Designing an antibody Fv against a DUF1508 protein

The target was a small DUF1508 domain-containing protein from an Actinomycetes bacterium. The binding site spanned a beta strand, a neighbouring helix and the C-terminal tail.

Target sequence: MRILIDRDSNGHYRWRLVRRTPHGADVLARGVRGYPDERSCQDAAGLVGRASGEAMLIVQRSDGHWQWAISGPDGERLAESPAIFTDAAACGRALEDLRRASNGARTG

Starting antibody Fv: VH: QVQLVQSGAEVKKPGSSVKVSCKASGGTSSNYYFSWVRQAPGQGLEWMGGIRTRYGTANYAQKFQGRVTITADESTSTAYMELSSLRSEDTAVYYCARIYSFAFYALDIWGQGTMVTVSS VL: DIQMTQSPSTLSASVGDRVTITCRASRDTNGLVAWYQQKPGKAPKLLIYLADVLESGVPSRFSGSGSGTEFTLTISSLQPDDFATYYCQQGDPNLHFTFGGGTKVEIK

Folding the sequences together gives this model.
């Protein structure tokens, strides 16, 4: 897994977490905020990769579908799933699979 | 590894109150969701309520609304459950447990339990 | 609050038997169902979460399945260590939790 950083139409930097595949890359997570410079974007992506379990949640959208999110220390939303899910368990499993691929152990 | 350590056993008279503590140690986060679950002798598990330590907002099972007060101290990673107007049917083991994340809604770590005996 | 009806309440079985325990919810759980094992004098132990995800360290003879309102815990070949009481549990996005009544698995 690796972090890609792109500049958006407003000149801000955004990050995506990707996994290489034979046909390209799967986007596993994306940052929800734009950052003024590449360094602050890189630091934010690193913080999300070290998020503990209490920062991880699933959210039901107004259309009834589900999306996972990762919250920052101040409650701000830092990351989200690139896809939406028809049920909560599938959404939770996607986040759990990402956590296991990143660390493999639950810690406080 | 995170551990949940509860206060010791208590013997109480009917009509009194009991306050049980639950301290999380060994973790890097100060923002836990603690859940309180009781079990009367020979009976099943019964969820009472819970609290996030950072925000201090408690949720209660309808059955216990008005008799239970759950509080937390983020600085010590400790939650408290106070049950008032005790009756003999409140005799039970009281557990605290943690939700690891709001993506799972499961209690992955449990305290050792605190026996509360209410005797007339 | 969702009500969880667990069956059977008591089950007699021999080592090597396939054991099936069922939990039914009063309404759709979105797959947010967990299973616990409890031995006398001990705190419950998480076995399965998100309906079918095995907790780390739980033997592969344990499995979970189900969706909507009906969920099953299966032990493919019962072992001496598996004589215990099992509970299903549902959580919801409002952080209200409900346990099933439990299933005691006893030696036949």
């Amino acid at each position: 897994m690796r972090i890609l950083i792109d500049r958006d139409s407003n000149g801000h930097y955004r990050w995506r977490l990707v996994r290489r595949t034979p046909h390209g890359a799967d986007v596993l997570a994306r940052g929800v905020r734009g950052y003024p410079d590449e360094r602050s974007c890189q630091d934010a992506a690193g913080l999300v990769g070290r998020a503990s379990g209490e920062a991880m949640l699933i959210v039901q959208r107004s259309d009834g579908h589900w999306q996972w999110a990762i919250s920052g220390p101040d409650g701000e939303r830092l990351a989200e799933s690139p896809a939406i899910f028809t049920d909560a368990a599938a959404c939770g499993r996607a986040l759990e699979d990402l956590r296991r691929a990143s660390n493999g152990a639950r810690t406080g | 590894q995170v551990q949940l350590v509860q206060s010791g056993a208590e013997v109480k008279k009917p009509g009194s109150s009991v306050k049980v503590s639950c301290k999380a140690s060994g973790g890097t986060s100060s923002n836990y969701y603690f859940s309180w679950v009781r079990q009367a002798p020979g009976q099943g598990l019964e969820w009472m309520g819970g609290i996030r330590t950072r925000y201090g907002t408690a949720n209660y099972a309808q059955k216990f609304q008005g008799r239970v007060t759950i509080t937390a101290d983020e600085s010590t990673s400790t939650a408290y459950m106070e049950l008032s107007s005790l009756r003999s049917e409140d005799t039970a083991v009281y557990y605290c447990a943690r939700i690891y994340s709001f993506a799972f809604y499961a209690l992955d770590i449990w305290g050792q339990g605190t026996m509360v005996t209410v005797s007339s | 609050d969702i009500q969880m009806t667990q069956s059977p309440s008591t089950l007699s079985a021999s080592v090597g038997d396939r054991v099936t325990i069922t939990c039914r919810a009063s309404r759709d759980t979105n797959g947010l169902v967990a299973w616990y094992q409890q031995k006398p004098g001990k705190a419950p132990k998480l076995l399965i979460y998100l309906a079918d995800v095995l907790e780390s360290g739980v033997p592969s003879r344990f499995s979970g399945s189900g969706s909507g309102t009906e969920f099953t815990l299966t032990i493919s070949s019962l072992q001496p260590d598996d004589f215990a009481t099992y509970y299903c549990q549902q959580g919801d996005p409002n952080l209200h939790f409900t346990f099933g009544g439990g299933t005691k698995v006893e030696i036949k």

HC and LC mark the antibody's heavy and light chains, and numbering runs sequentially along each chain. Every structure here, and every gain, loss or tie, came from computation rather than measurement.

In the starting model, CDR-H3 lay against target G53 through L57, while the light chain covered the target helix from A88 to R100. HC D108 and LC E55 formed salt bridges with target R106 in the tail. Each candidate was built on the running best and compared with it.

1. HC A103K replaced a CDR-H3 alanine that only grazed target M56, L57, I58, G92 and L95. The predicted interface after this swap was far less stable, so the starting design remained the running best. No reliable binding pose emerged. A long, charged lysine probably had trouble fitting among these mostly nonpolar neighbours.

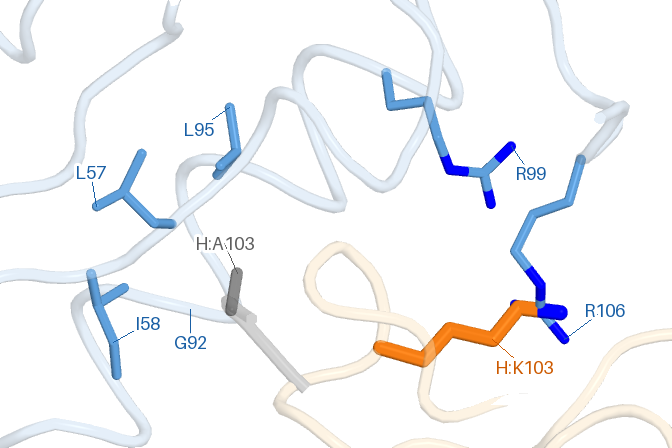
HC A103K laid onto the earlier design's pose, with the old side chain in gray, the new one in orange, and target L57, I58, G92, L95, R99 and R106 in blue. Each close-up shows one of several predicted models, with close polar atoms joined by dashes; the description keeps to bonds found in a majority of the models.

2. HC I99L changed a CDR-H3 residue with no lasting contact to the target. On this prediction, the swap would make binding stronger, and it became the running best. The leucine did not engage the target either, but HC A103 now rested against target M56 and L57, and HC F104 against target G92, while HC Y100 lost touch with target R99. Moving the side chain's branch point may have let the loop settle more snugly.

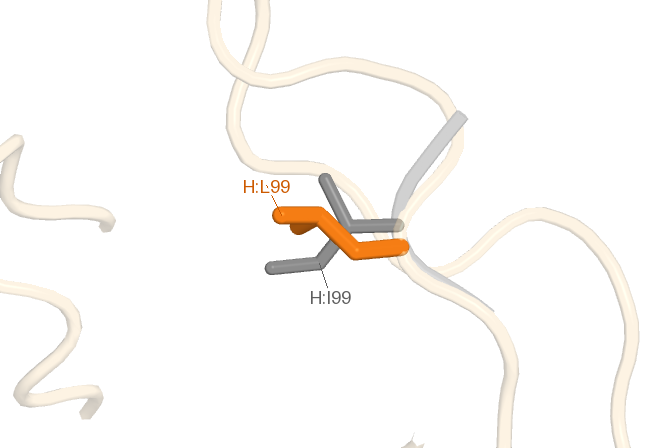
HC I99L, with no target residue close enough to be drawn.

3. LC L50M altered a CDR-L2 leucine that sat against target A89, G92 and R93 and hydrogen bonded to that arginine through its backbone. The substitution sharply reduced predicted affinity and was dropped. The model could no longer place the antibody with confidence. Methionine is also hydrophobic, so leucine's compact, branched shape may have been what suited this stretch of helix.

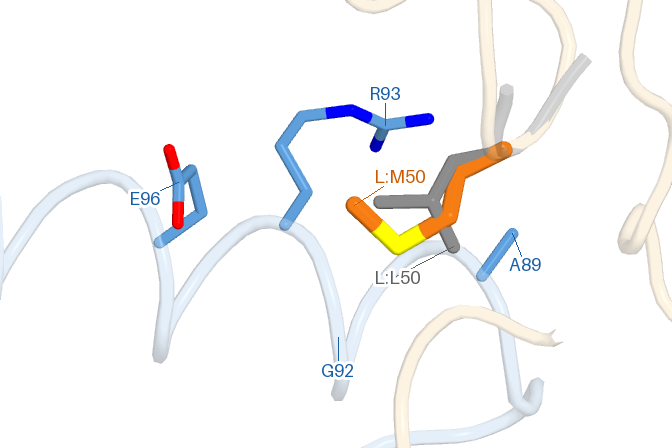
LC L50M beside target A89, G92, R93 and E96.

4. HC A103P + LC L50I changed both the alanine lying against target M56 and L57 and the leucine lying against target A89, G92 and R93. As I read the prediction, the pair was a large loss for binding, and the running best stood. There was no trustworthy pose to inspect. Proline could have distorted CDR-H3, and isoleucine, which branches nearer the backbone, could have fitted the helix poorly, but the two effects could not be separated.

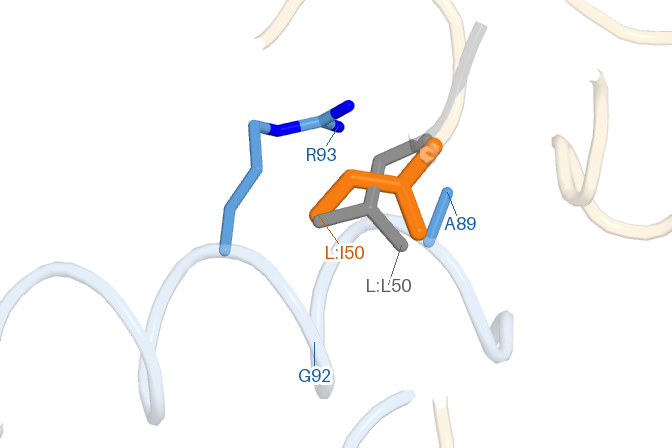
LC L50I beside target A89, G92 and R93.

5. HC R54L + LC L32W replaced a CDR-H2 arginine that hydrogen bonded to the backbone of target P73 and a CDR-L1 leucine that touched target A88. This variant's modelled grip was far looser, and it was set aside. Its position on the target was left uncertain. Losing the arginine's bond, crowding the helix with tryptophan, or both could have been responsible.

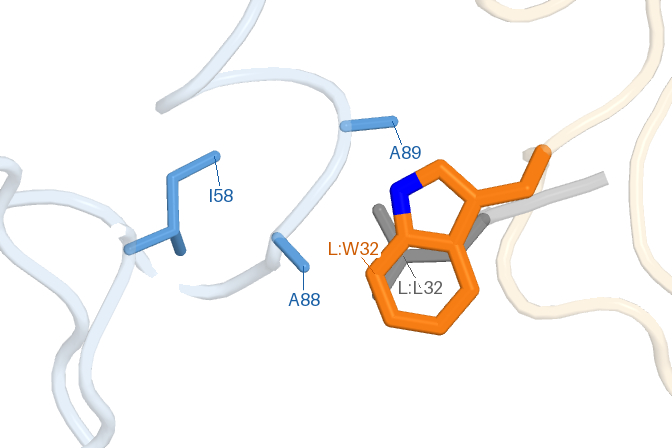
LC L32W near target I58, A88 and A89.

6. HC N31H + LC N30F exchanged two asparagines for rings. HC N31, in CDR-H1, brushed target E54, while LC N30, in CDR-L1, leaned on target A88 and shared a backbone hydrogen bond with target A89. The computed call was no real difference, and neither swap was kept. The histidine met target E54 more fully, and the phenylalanine preserved the old contacts while reaching target W66. Elsewhere, HC R54 gained a salt bridge to target E54, HC S29 shifted from target E54 to G108, and HC S101 and A103 lost contact with target M56. These gains and losses may have cancelled out.

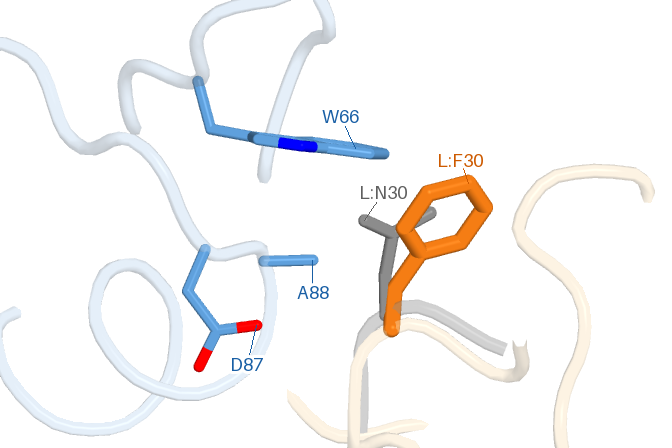
LC N30F beside target W66, D87 and A88.

7. HC Y55F removed the hydroxyl from a CDR-H2 tyrosine that skimmed target G75. The modelled interface was about as stable as before, and the running best was unchanged. The phenylalanine made no persistent contact, suggesting that the hydroxyl had contributed little at this edge of the site.

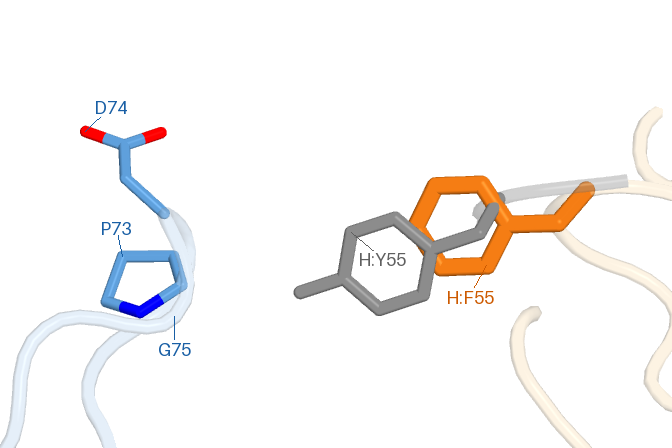
HC Y55F near target P73, D74 and G75.

8. LC L50E put an acid in place of the leucine facing target A89, G92 and R93. By this prediction, binding would be much weaker, so the leucine stayed. The complex had no dependable arrangement. Glutamate could in principle pair with target R93, but burying its charge against alanine and glycine, and giving up leucine's fit, probably cost more than that could repay.

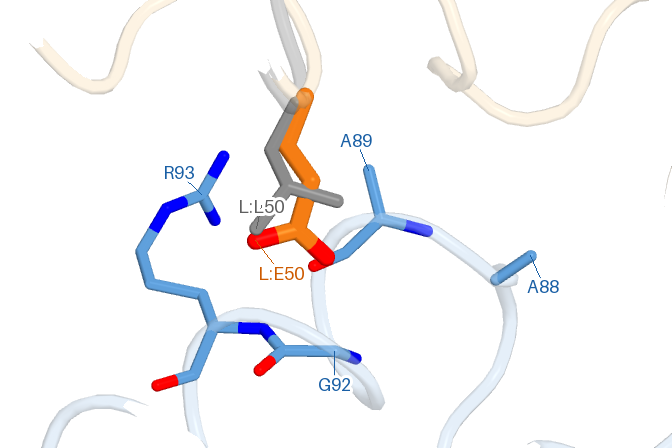
LC L50E laid onto the earlier design's pose, with target A88, A89, G92 and R93.

9. LC N30Q added a methylene to the asparagine that touched target A88 and bonded backbone to backbone with target A89. The substitution enhanced predicted affinity and joined HC I99L in the running best. The glutamine kept those contacts, lay against target W66 and D87, and added hydrogen bonds to target W66 and the backbone of target A88. The extra length apparently brought its amide within reach of new partners. Phenylalanine had reached the same tryptophan, but its ring could not form these bonds.

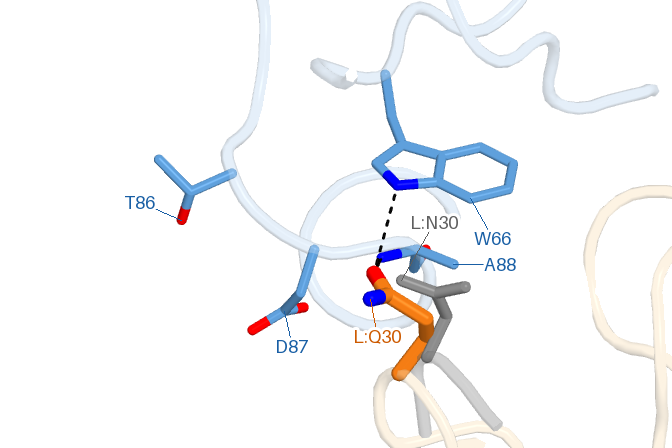
LC N30Q beside target W66, T86, D87 and A88.

10. HC T28R + HC Y105N changed a CDR-H1 threonine that lightly touched target G108 and a CDR-H3 tyrosine that rested on target I58. The way I saw it, this was a heavy loss for predicted binding, and both swaps were discarded. Neither new residue held a contact. LC L32 picked up target I58, but HC F102 lost its backbone hydrogen bond to that residue, and the LC L54 backbone lost its bond to target R100. Removing the tyrosine plausibly loosened CDR-H3 along the strand, though the arginine may have shared the blame.

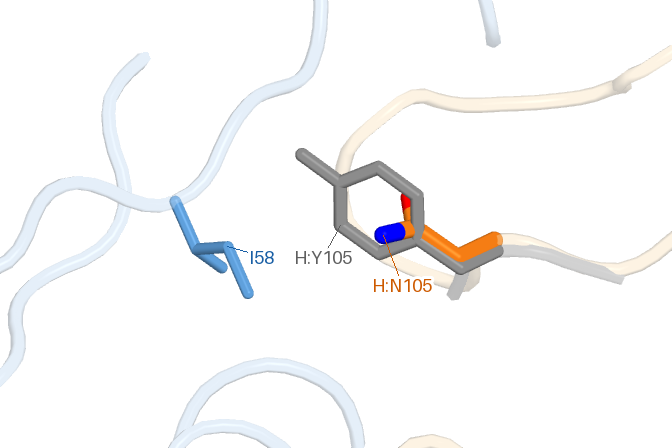
HC Y105N beside target I58.

11. HC F102Y + HC F104N altered two CDR-H3 rings. HC F102 lay against target L57 and paired its backbone with target M56 and I58, while HC F104 touched target M56, G92 and E96. The expected grip was about the same as before, and the pair was not carried forward. The tyrosine retained its predecessor's contacts, whereas the asparagine kept none. This suggested that the strand pairing mattered more than the HC F104 ring, although one swap could have offset the other.

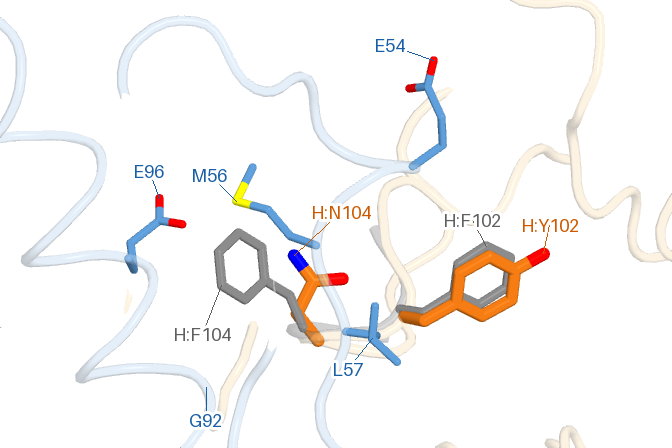
HC F102Y + HC F104N with target E54, M56, L57, G92 and E96.

12. LC L50Q placed a neutral amide where leucine met target A89, G92 and R93. The call on predicted binding was far worse, leaving the running best in place. No convincing pose was found. Since glutamine is uncharged, charge alone was unlikely to explain the earlier glutamate result.

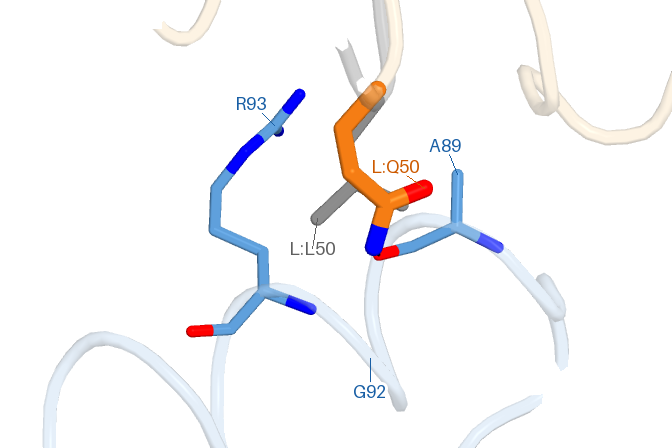
LC L50Q beside target A89, G92 and R93.

13. LC L50H swapped the same leucine, still against target A89, G92 and R93, for an imidazole ring. The interface was computed to be much less stable, and the candidate was rejected. The antibody's placement was too uncertain to assign contacts. A flat, polar ring was presumably a poor stand-in for a branched hydrocarbon.

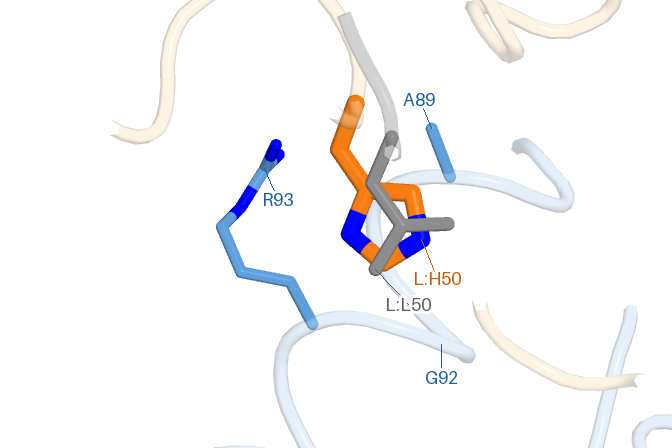
LC L50H beside target A89, G92 and R93.

14. HC R98T shortened an arginine at the base of CDR-H3 that made only glancing contact with target T107 and G108. On this prediction, the swap would make binding far weaker, so the arginine was retained. The threonine had no stable target contact, and HC S101 gained a hydrogen bond to the backbone of target G53. The contacts did not explain the drop. The arginine may have supported the loop's shape from within the antibody.

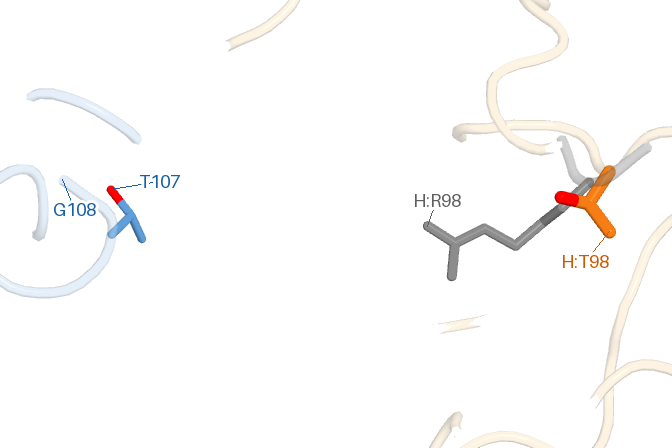
HC R98T near target T107 and G108.

15. LC L50R brought a long, positive side chain to the leucine's spot against target A89, G92 and R93. The substitution greatly reduced modelled affinity and was not kept. The prediction settled on no clear pose. Arginine likely spoiled the close fit, and repulsion from target R93 may have added to the trouble.

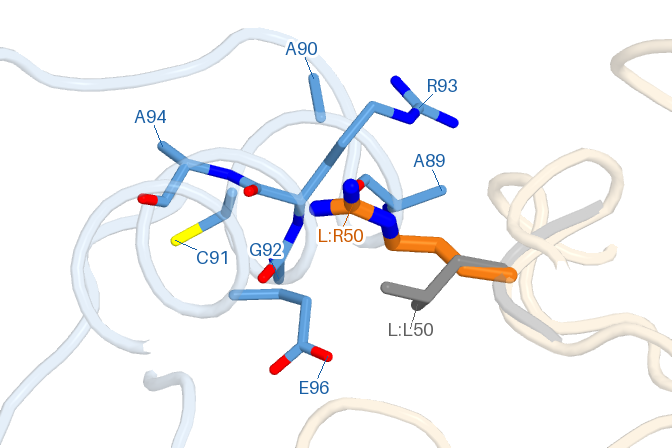
LC L50R laid onto the earlier design's pose, with target A89 through A94 and E96.

16. LC L32F enlarged the CDR-L1 leucine that leaned on target A88. As I read the model, this was a major loss for binding, and the running best held. No credible pose remained. Together with the earlier tryptophan candidate, this hinted at too little room for an aromatic ring, and here there was no second swap to cloud the result.

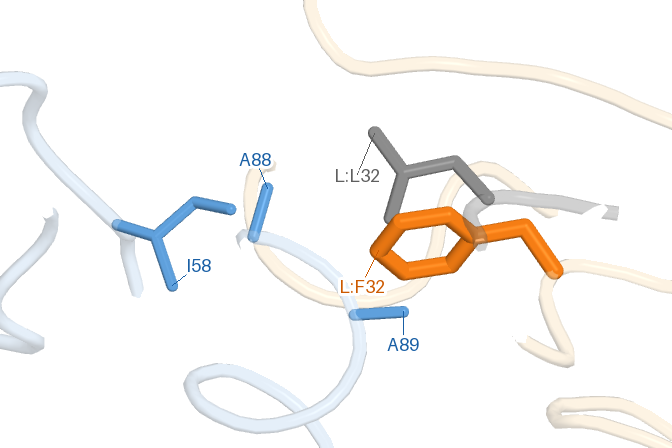
LC L32F near target I58, A88 and A89.

17. HC T53P + LC D52S changed a CDR-H2 threonine with no regular target contact and a CDR-L2 aspartate that formed a salt bridge with target R93. The variant's predicted grip was tighter, and it became the running best. The proline stayed off the target, and the serine only brushed target R93, so the contacts did not account for the gain. Proline may have stiffened CDR-H2, or the salt bridge may have been worth little once the cost of shedding water was paid, but neither swap was tested alone.

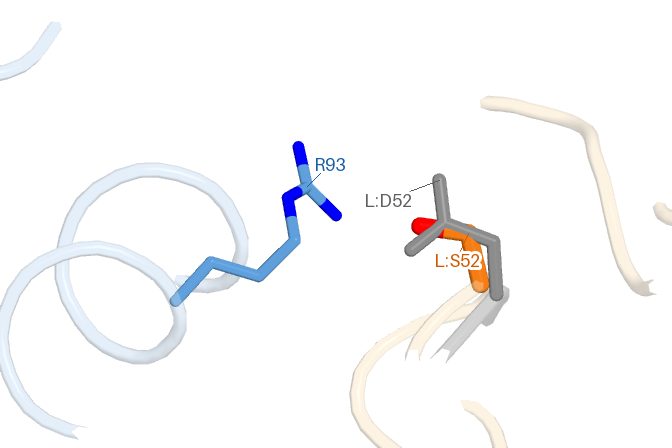
LC D52S beside target R93.

The best design overall carried HC T53P + HC I99L + LC N30Q + LC D52S. It was predicted to bind far better than the start, with moderate confidence in the modelled interface.

Final sequence: VH: QVQLVQSGAEVKKPGSSVKVSCKASGGTSSNYYFSWVRQAPGQGLEWMGGIRPRYGTANYAQKFQGRVTITADESTSTAYMELSSLRSEDTAVYYCARLYSFAFYALDIWGQGTMVTVSS VL: DIQMTQSPSTLSASVGDRVTITCRASRDTQGLVAWYQQKPGKAPKLLIYLASVLESGVPSRFSGSGSGTEFTLTISSLQPDDFATYYCQQGDPNLHFTFGGGTKVEIK

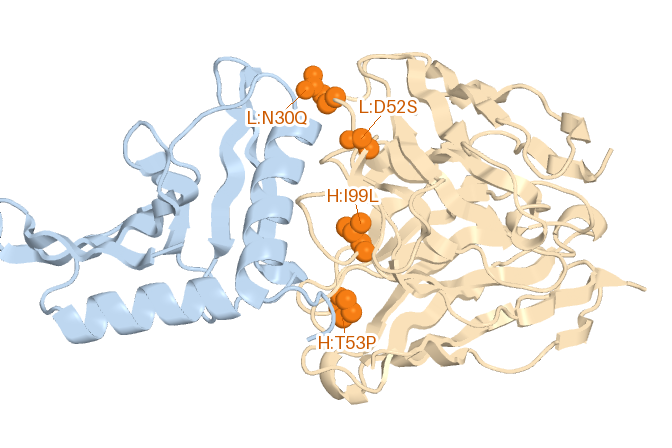
The whole final complex, with the target in pale blue, the antibody in pale orange, and side chains that differ from the start as orange spheres.

Along the target's strand, the predictions favored a CDR-H3 that paired its backbone with target M56 and I58. That loop had an aromatic residue at HC 102, a small alanine at HC 103 and a tyrosine at HC 105 against target I58, while the ring at HC 104 looked more negotiable. Behind the contact surface, leucine at HC 99 and arginine at HC 98 were preferred, probably for their effect on loop shape.

Along the helix, the predictions favored leucine at LC 50 and LC 32, with glutamine at LC 30 to hydrogen bond with target W66 and A88. The best design also kept LC Y49 bonded to target E96 and R100, and the acidic HC D108 and LC E55 paired with target R106, though these positions were never varied. Proline at HC 53 and serine at LC 52 were supported only as a pair, which suggested that a salt bridge to target R93 was optional. The swaps to avoid, by these predictions, were lysine at HC 103, threonine at HC 98, aromatic bulk at LC 32 and every replacement tried for LC L50, even one as mild as methionine.